# Substitutions in a nanobody designed against ribosomal protein uL23

The target is large ribosomal subunit protein uL23 from Nitrososphaeria: MSKETTTKAAASAAEPKKEAPKKEANATAAPTISMTAEEATSLIIAPYVTEKTFNQIEKENKLAFIVAEKASKKEIIEAIQILYEAEATEVNTTRTIRGKKAFVRFKAPEGARDLATKLGLV

The starting binder is a 126-residue nanobody: QVQLVESGGGPVEAGGSLRLSCAASGRTSGLATMAWFRQAPGKEREFLSVLWWHDGDTSIADSVKGRFTMSRDPAKITVYLQMNGLKPEDTAVYYCAAVNVVLEDGVGRPSLYSDWGQGTQVTVSS

Predicted starting complex, target first:
Amino acid sequence: MSKETTTKAAASAAEPKKEAPKKEANATAAPTISMTAEEATSLIIAPYVTEKTFNQIEKENKLAFIVAEKASKKEIIEAIQILYEAEATEVNTTRTIRGKKAFVRFKAPEGARDLATKLGLV
Amino acid sequence: QVQLVESGGGPVEAGGSLRLSCAASGRTSGLATMAWFRQAPGKEREFLSVLWWHDGDTSIADSVKGRFTMSRDPAKITVYLQMNGLKPEDTAVYYCAAVNVVLEDGVGRPSLYSDWGQGTQVTVSS
């Protein structure tokens, strides 16, 4: 008797190949050259302070900030330069429950402490 | 550098409700963490609630959870403490506090807040 007539259920015809229309739009997100002070302010939301980040100011010449979710590391460096006239050499980001967090290391030997003082953190 | 002014305190009957306001002015662009504390006569300041300005999230101390709620109005740069089911034990001076960093730990430690209001008296009778 016939039975091959029924098994479309197992047809691994699930072609999950999404010929995904890549929104290459994301590839051109950042302005290339400069940003305004208002744009920079929208990227750097606020300093982020815990006992650990406070110790990093002295020990690692780093400050932590909550930044906009869409902020790239390059944009964060540029925004820090615009807002605080400070040159960052390295930015590491991570996502936390409180938002996107950026750890910014400064080029000047005491740059993090100097900025922390200017911001009233110390 | 940020001035905080509390209002809305006063006498209220037990079981009643009251809404405190704390309006911020001055250099508010750096405002990041705000909190409510209270201090009853002869007691230490007690943490009640915190609000993080950038995302509007809040946390409430266990002692008042279910009765007190914190909220904000960004247009007025104001935070509120809604107090329901008030008891004589809630009688205290209520303080608003602020600091220009996002505090993750230690939100209940008064020493971490740089700006304080003058306080508003809440007196719960009978």

The site includes the target's stretch from Ile45 to Glu51, strand residue Ile66, a loop bearing Arg98, and Leu119 to Leu121. The nanobody's CDR2 loop gathers around target Arg98, while CDR3 pairs with the backbone of target Pro47 and Val49. Numbering is sequential along each chain and follows no antibody scheme. All structures and outcomes here are computed rather than measured, and real binding may differ. Each design builds on the best so far, called the reference.

1. Binder Asp55 to Leu is paired with Val101 to Tyr. Asp55, in CDR2, forms a salt bridge with target Arg98, and Val101, in CDR3, rests on target Pro47, Val49 and Leu121. In a word, the prediction is better, and both substitutions carry forward. Leu55 now lies against Arg98, while Tyr101 keeps valine's partners. The ring may cover that nonpolar patch more fully, though either change could supply the gain.

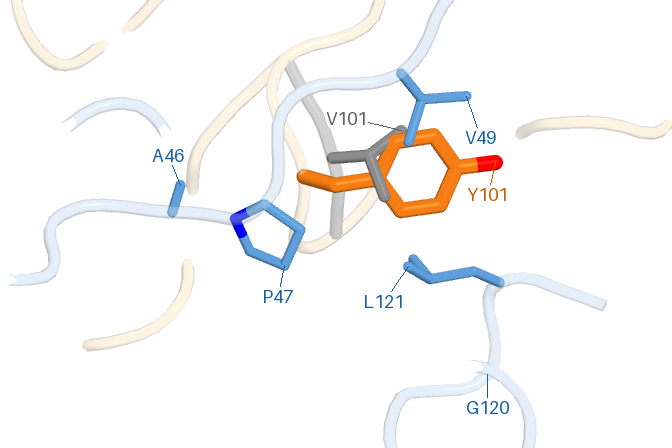
Binder Val101 to Tyr near target Pro47, Val49 and Leu121, with the old side chain gray, the new one orange and target residues blue. Here and below, any dashes link polar atoms that lie close in one sampled model; the discussion ignores those that don't recur across predictions.

2. Binder His54 to Gln comes with Asp105 to Thr. His54, in CDR2, touches target Ile45, Ile66 and Arg98 and hydrogen-bonds to the Arg98 backbone; Asp105, in CDR3, meets target Thr50. The calculations indicate that the pair strongly disfavors complex formation, so the reference stays. No reliable pose emerges. Losing the ring or the carboxylate may be responsible, but there are no new contacts to read.

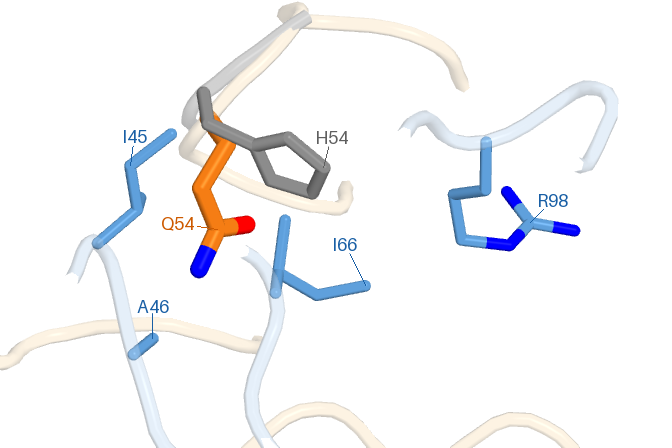
Binder His54 to Gln near target Ile45, Ile66 and Arg98.

3. Binder His54 to Tyr joins Glu104 to Asp. His54 has the contacts just described. Glu104, in CDR3, touches target Tyr48 and Thr50, pairs backbones with Val49 and forms a salt bridge with Arg98. Judged against the reference, the predicted hold is firmer, and both substitutions are kept. Asp104 gives up Thr50 but adds a hydrogen bond to Tyr48, while Tyr54 retains only the isoleucines. The shorter acid may fit better between Tyr48 and Arg98, although its effect is not isolated.

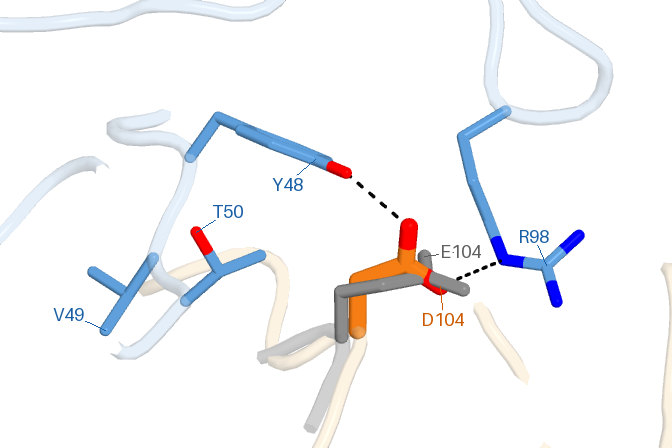
Binder Glu104 to Asp near target Tyr48, Val49, Thr50 and Arg98.

4. Binder Leu55 to Thr accompanies Leu103 to Ile. Leu55 lies against target Arg98, and Leu103, in CDR3, grazes target Val49. When these enter the reference, predicted binding is greatly weakened, and neither is kept. The binder cannot be placed with confidence. Both new side chains branch at the beta carbon, next to the backbone, which might restrict the loops' shapes.

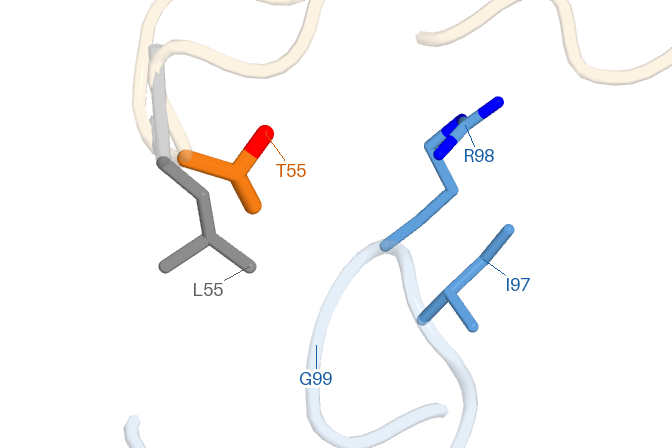
Binder Leu55 to Thr, laid onto the earlier design's pose, near target Ile97, Arg98 and Gly99.

5. Binder Tyr54 to His is combined with Ser114 to Lys. Tyr54 contacts target Ile45 and Ile66, while Ser114, in CDR3, has no steady partner. The pair is predicted to leave binding about unchanged, and the reference stands. His54 keeps both isoleucines and regains its hydrogen bond to the target Arg98 backbone, binder Leu103 settles against target Val49, and Lys114 finds no lasting contact. Extra contacts evidently need not improve a design.

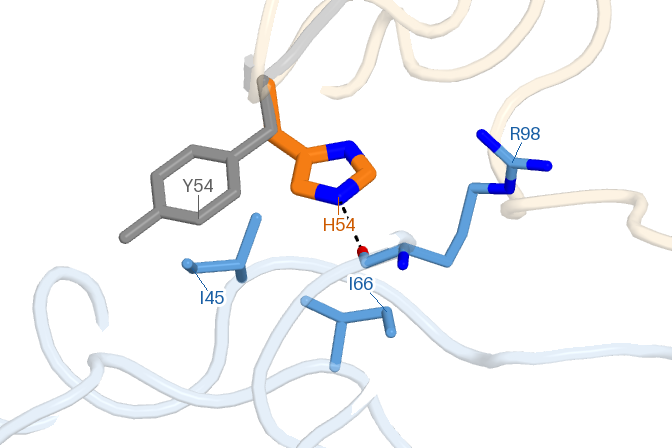
Binder Tyr54 to His near target Ile45, Ile66 and Arg98, with the old binder laid onto the new pose.

6. Binder Asp104 to Glu comes with Asp105 to Leu. Asp104 engages target Tyr48, Val49 and Arg98. Asp105 touches target Thr50 and hydrogen-bonds to the backbone of Glu51, close to that residue's negative charge. At a first look, the pair seems to hurt predicted binding badly, and it is dropped. No dependable pose results. Earlier references tolerate Glu104, so suspicion leans toward Leu105, which would remove the charge repulsion but also the side-chain hydrogen bond.

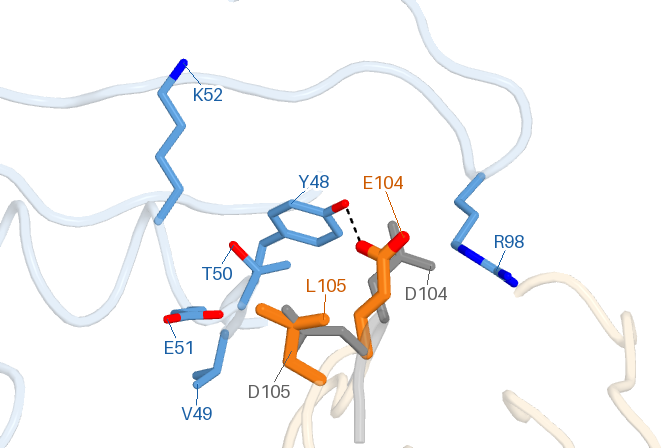
Binder Asp104 to Glu and Asp105 to Leu near target Tyr48, Thr50, Glu51 and Arg98.

7. Binder Tyr54 to Ser is paired with Asp105 to Ser. Tyr54 covers target Ile45 and Ile66, and Asp105 meets target Thr50 and Glu51. Summed up briefly, the prediction is far worse, and the reference remains. The binder's placement is uncertain. Serine may be too small to cover the isoleucines, or a poor replacement for the carboxylate, or both.

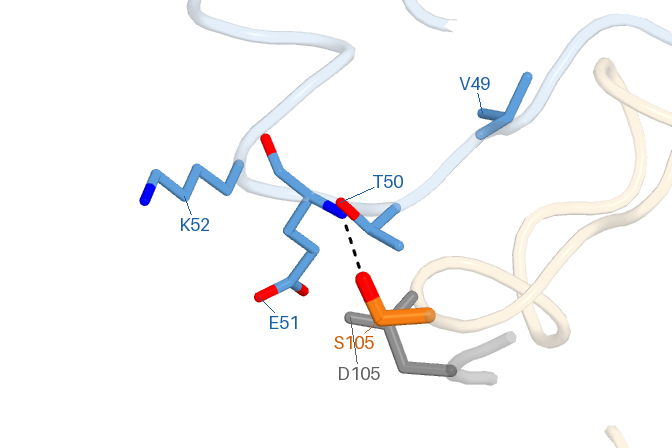
Binder Asp105 to Ser near target Thr50 and Glu51.

8. Binder Leu55 to Val joins Asp104 to Glu. Both old residues contact target Arg98, and Asp104 also hydrogen-bonds to target Tyr48 and Val49. The calculations indicate that complex formation is strongly disfavored, so neither is retained. There is no trustworthy pose to inspect. Valine shares threonine's beta branch, a possible liability at 55, but the longer acid may also cost something here and in design 6.

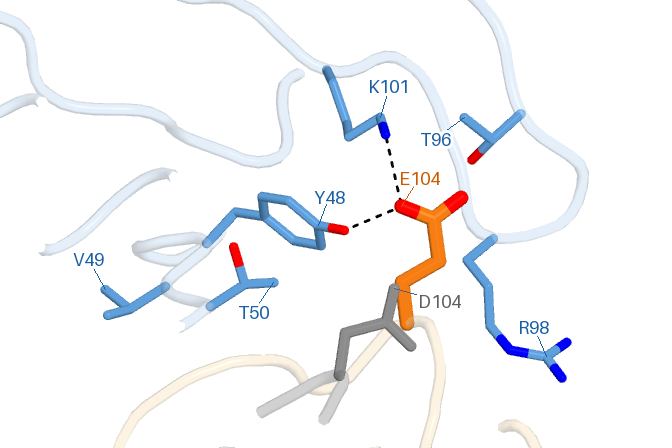
Binder Asp104 to Glu near target Tyr48, Val49, Thr50 and Arg98.

9. Binder Tyr54 to His is now combined with Val99 to Leu. Tyr54 rests on target Ile45 and Ile66, while Val99, in CDR3, has no steady target contact. Against the reference, the modelled hold is firmer, and both substitutions carry forward. His54 adds packing and a hydrogen bond to target Arg98, and binder Asn100 gains a hydrogen bond to the target Leu119 backbone. Leu99 has no steady partner either. Since His54 with Lys114 is neutral in design 5, Leu99 may help indirectly by shaping CDR3.

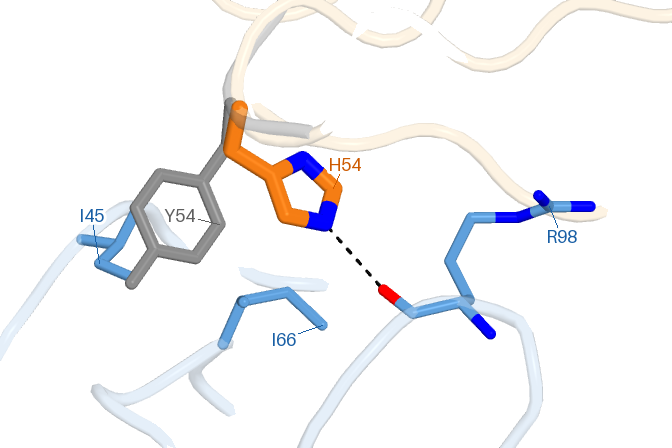
Binder Tyr54 to His beside target Ile45, Ile66 and Arg98, with the old binder superimposed on the new pose.

10. Binder Leu55 to Ile accompanies Asp57 to Ser. These CDR2 residues both meet target Arg98, Leu55 through packing and Asp57 through a salt bridge. When the pair is introduced, predicted binding is much weakened, and the reference stays. Ile55 still contacts Arg98, but Ser57 does not, and binder His54 and Val102 stop packing against it. The salt bridge may position the arginine for its other partners.

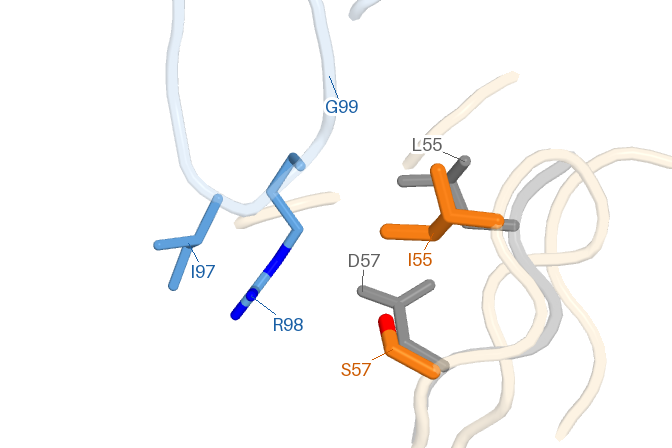
Binder Leu55 to Ile and Asp57 to Ser near target Ile97, Arg98 and Gly99.

11. Binder Asp57 to Ser comes with Asp105 to Asn. Asp57 pairs with target Arg98, and Asp105 contacts target Thr50 and the Glu51 backbone. The design is predicted to bind far more weakly and is set aside. Ser57 loses the salt bridge, and Asn105 only brushes Thr50. Binder Asn100 also releases target Leu119, and binder Val102 leaves Arg98. Either acid could matter, since both sets of contacts deteriorate.

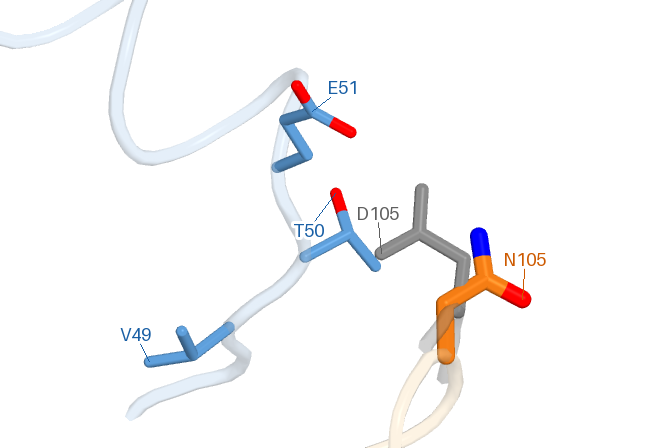
Binder Asp105 to Asn near target Val49, Thr50 and Glu51.

12. Binder Gly30 to Asp is paired with Leu103 to Met. Gly30, in CDR1, has no steady partner, and Leu103 rests on target Val49. On a quick reading, predicted binding suffers greatly, and neither is kept. Met103 still meets Val49, but binder Asp104 loses its backbone hydrogen bond there, and binder His54 and Val102 no longer pack against target Arg98. Either substitution might disturb the loops; the contacts do not show which.

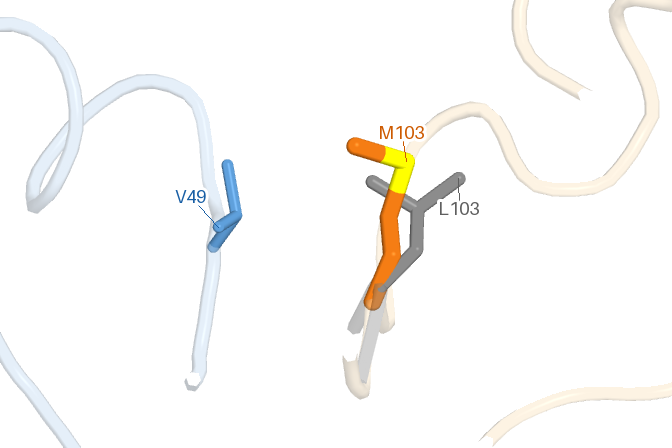
Binder Leu103 to Met near target Val49.

13. Binder Thr28 to Ile joins Leu55 to His. Thr28, in CDR1, makes no lasting target contact, while Leu55 lies along target Arg98. In short, the prediction is far worse, and the reference holds. The pose shifts, His55 scarcely reaches Arg98, and binder His54 and Val102 lose their contacts with it. A polar ring may fit this spot less well than leucine, though Ile28 could contribute.

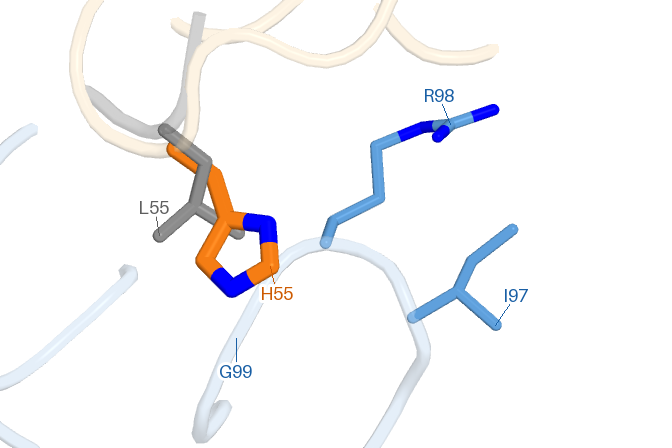
Binder Leu55 to His near target Ile97, Arg98 and Gly99.

14. Binder Tyr101 to Trp accompanies Ser114 to Lys. Tyr101 covers target Pro47, Val49 and Leu121, and Ser114 has no steady partner. The calculations indicate that the pair favors complex formation, and this design becomes the reference. Trp101 keeps those contacts and extends to target Gly120, which Lys114 grazes, although binder Asn100 loses its hydrogen bond to target Leu119. The larger ring is the likelier source of the gain, but it is not tested alone.

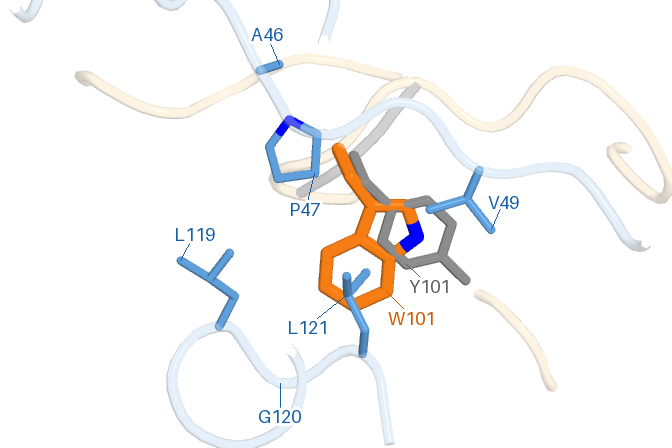
Binder Tyr101 to Trp near target Pro47, Val49, Gly120 and Leu121.

15. Binder Trp52 to Arg comes with Trp101 to Gly. Trp52, in CDR2, lies against target Arg98, and Trp101 spans target Pro47, Val49, Gly120 and Leu121. With these in the reference, predicted binding is greatly weakened, and both are discarded. No credible pose remains. Arg52 would probably repel Arg98, and glycine would leave the nonpolar patch uncovered.

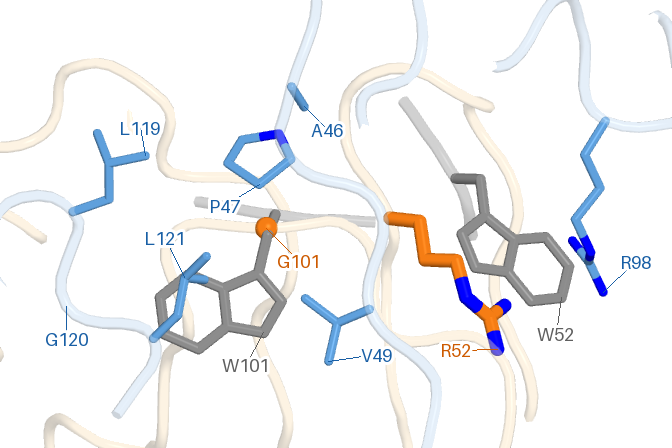
Binder Trp101 to Gly and Trp52 to Arg near target Pro47, Val49, Arg98 and Leu121.

The best overall is design 14, predicted to be far better than the start. It carries Asp55 to Leu, Val99 to Leu, Val101 to Trp, Glu104 to Asp and Ser114 to Lys: QVQLVESGGGPVEAGGSLRLSCAASGRTSGLATMAWFRQAPGKEREFLSVLWWHLGDTSIADSVKGRFTMSRDPAKITVYLQMNGLKPEDTAVYYCAALNWVLDDGVGRPSLYKDWGQGTQVTVSS

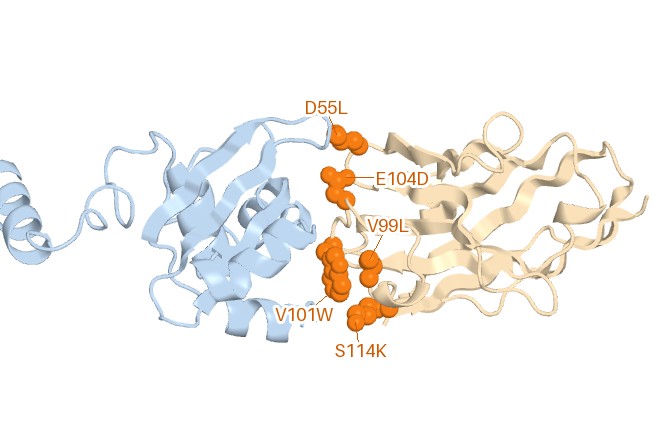
The final complex, with the target pale blue, the binder pale orange and side chains that differ from the start as orange spheres.

The predictions favor a binder that surrounds target Arg98 with both packing and negative charge: Trp52 and Leu55 lie against it, while Asp57 and Asp104 form salt bridges. At binder position 54, a ring, His or Tyr, covers target Ile45 and Ile66.

In CDR3, they favor preserving the backbone pairing of binder Val102 and Asp104 with the target's Pro47 to Val49 stretch. A large aromatic at binder position 101 suits the patch around target Leu121, binder Leu103 suits target Val49, and binder Asp105 suits target Thr50 and the Glu51 backbone.

They argue against beta-branched residues or histidine at binder position 55, removing the acids at 57 or 105, and stripping the rings from 52, 54 or 101. Because every substitution comes with a partner, these individual preferences remain inferences, best supported at 55 and 105, where several different replacements accompany large predicted losses.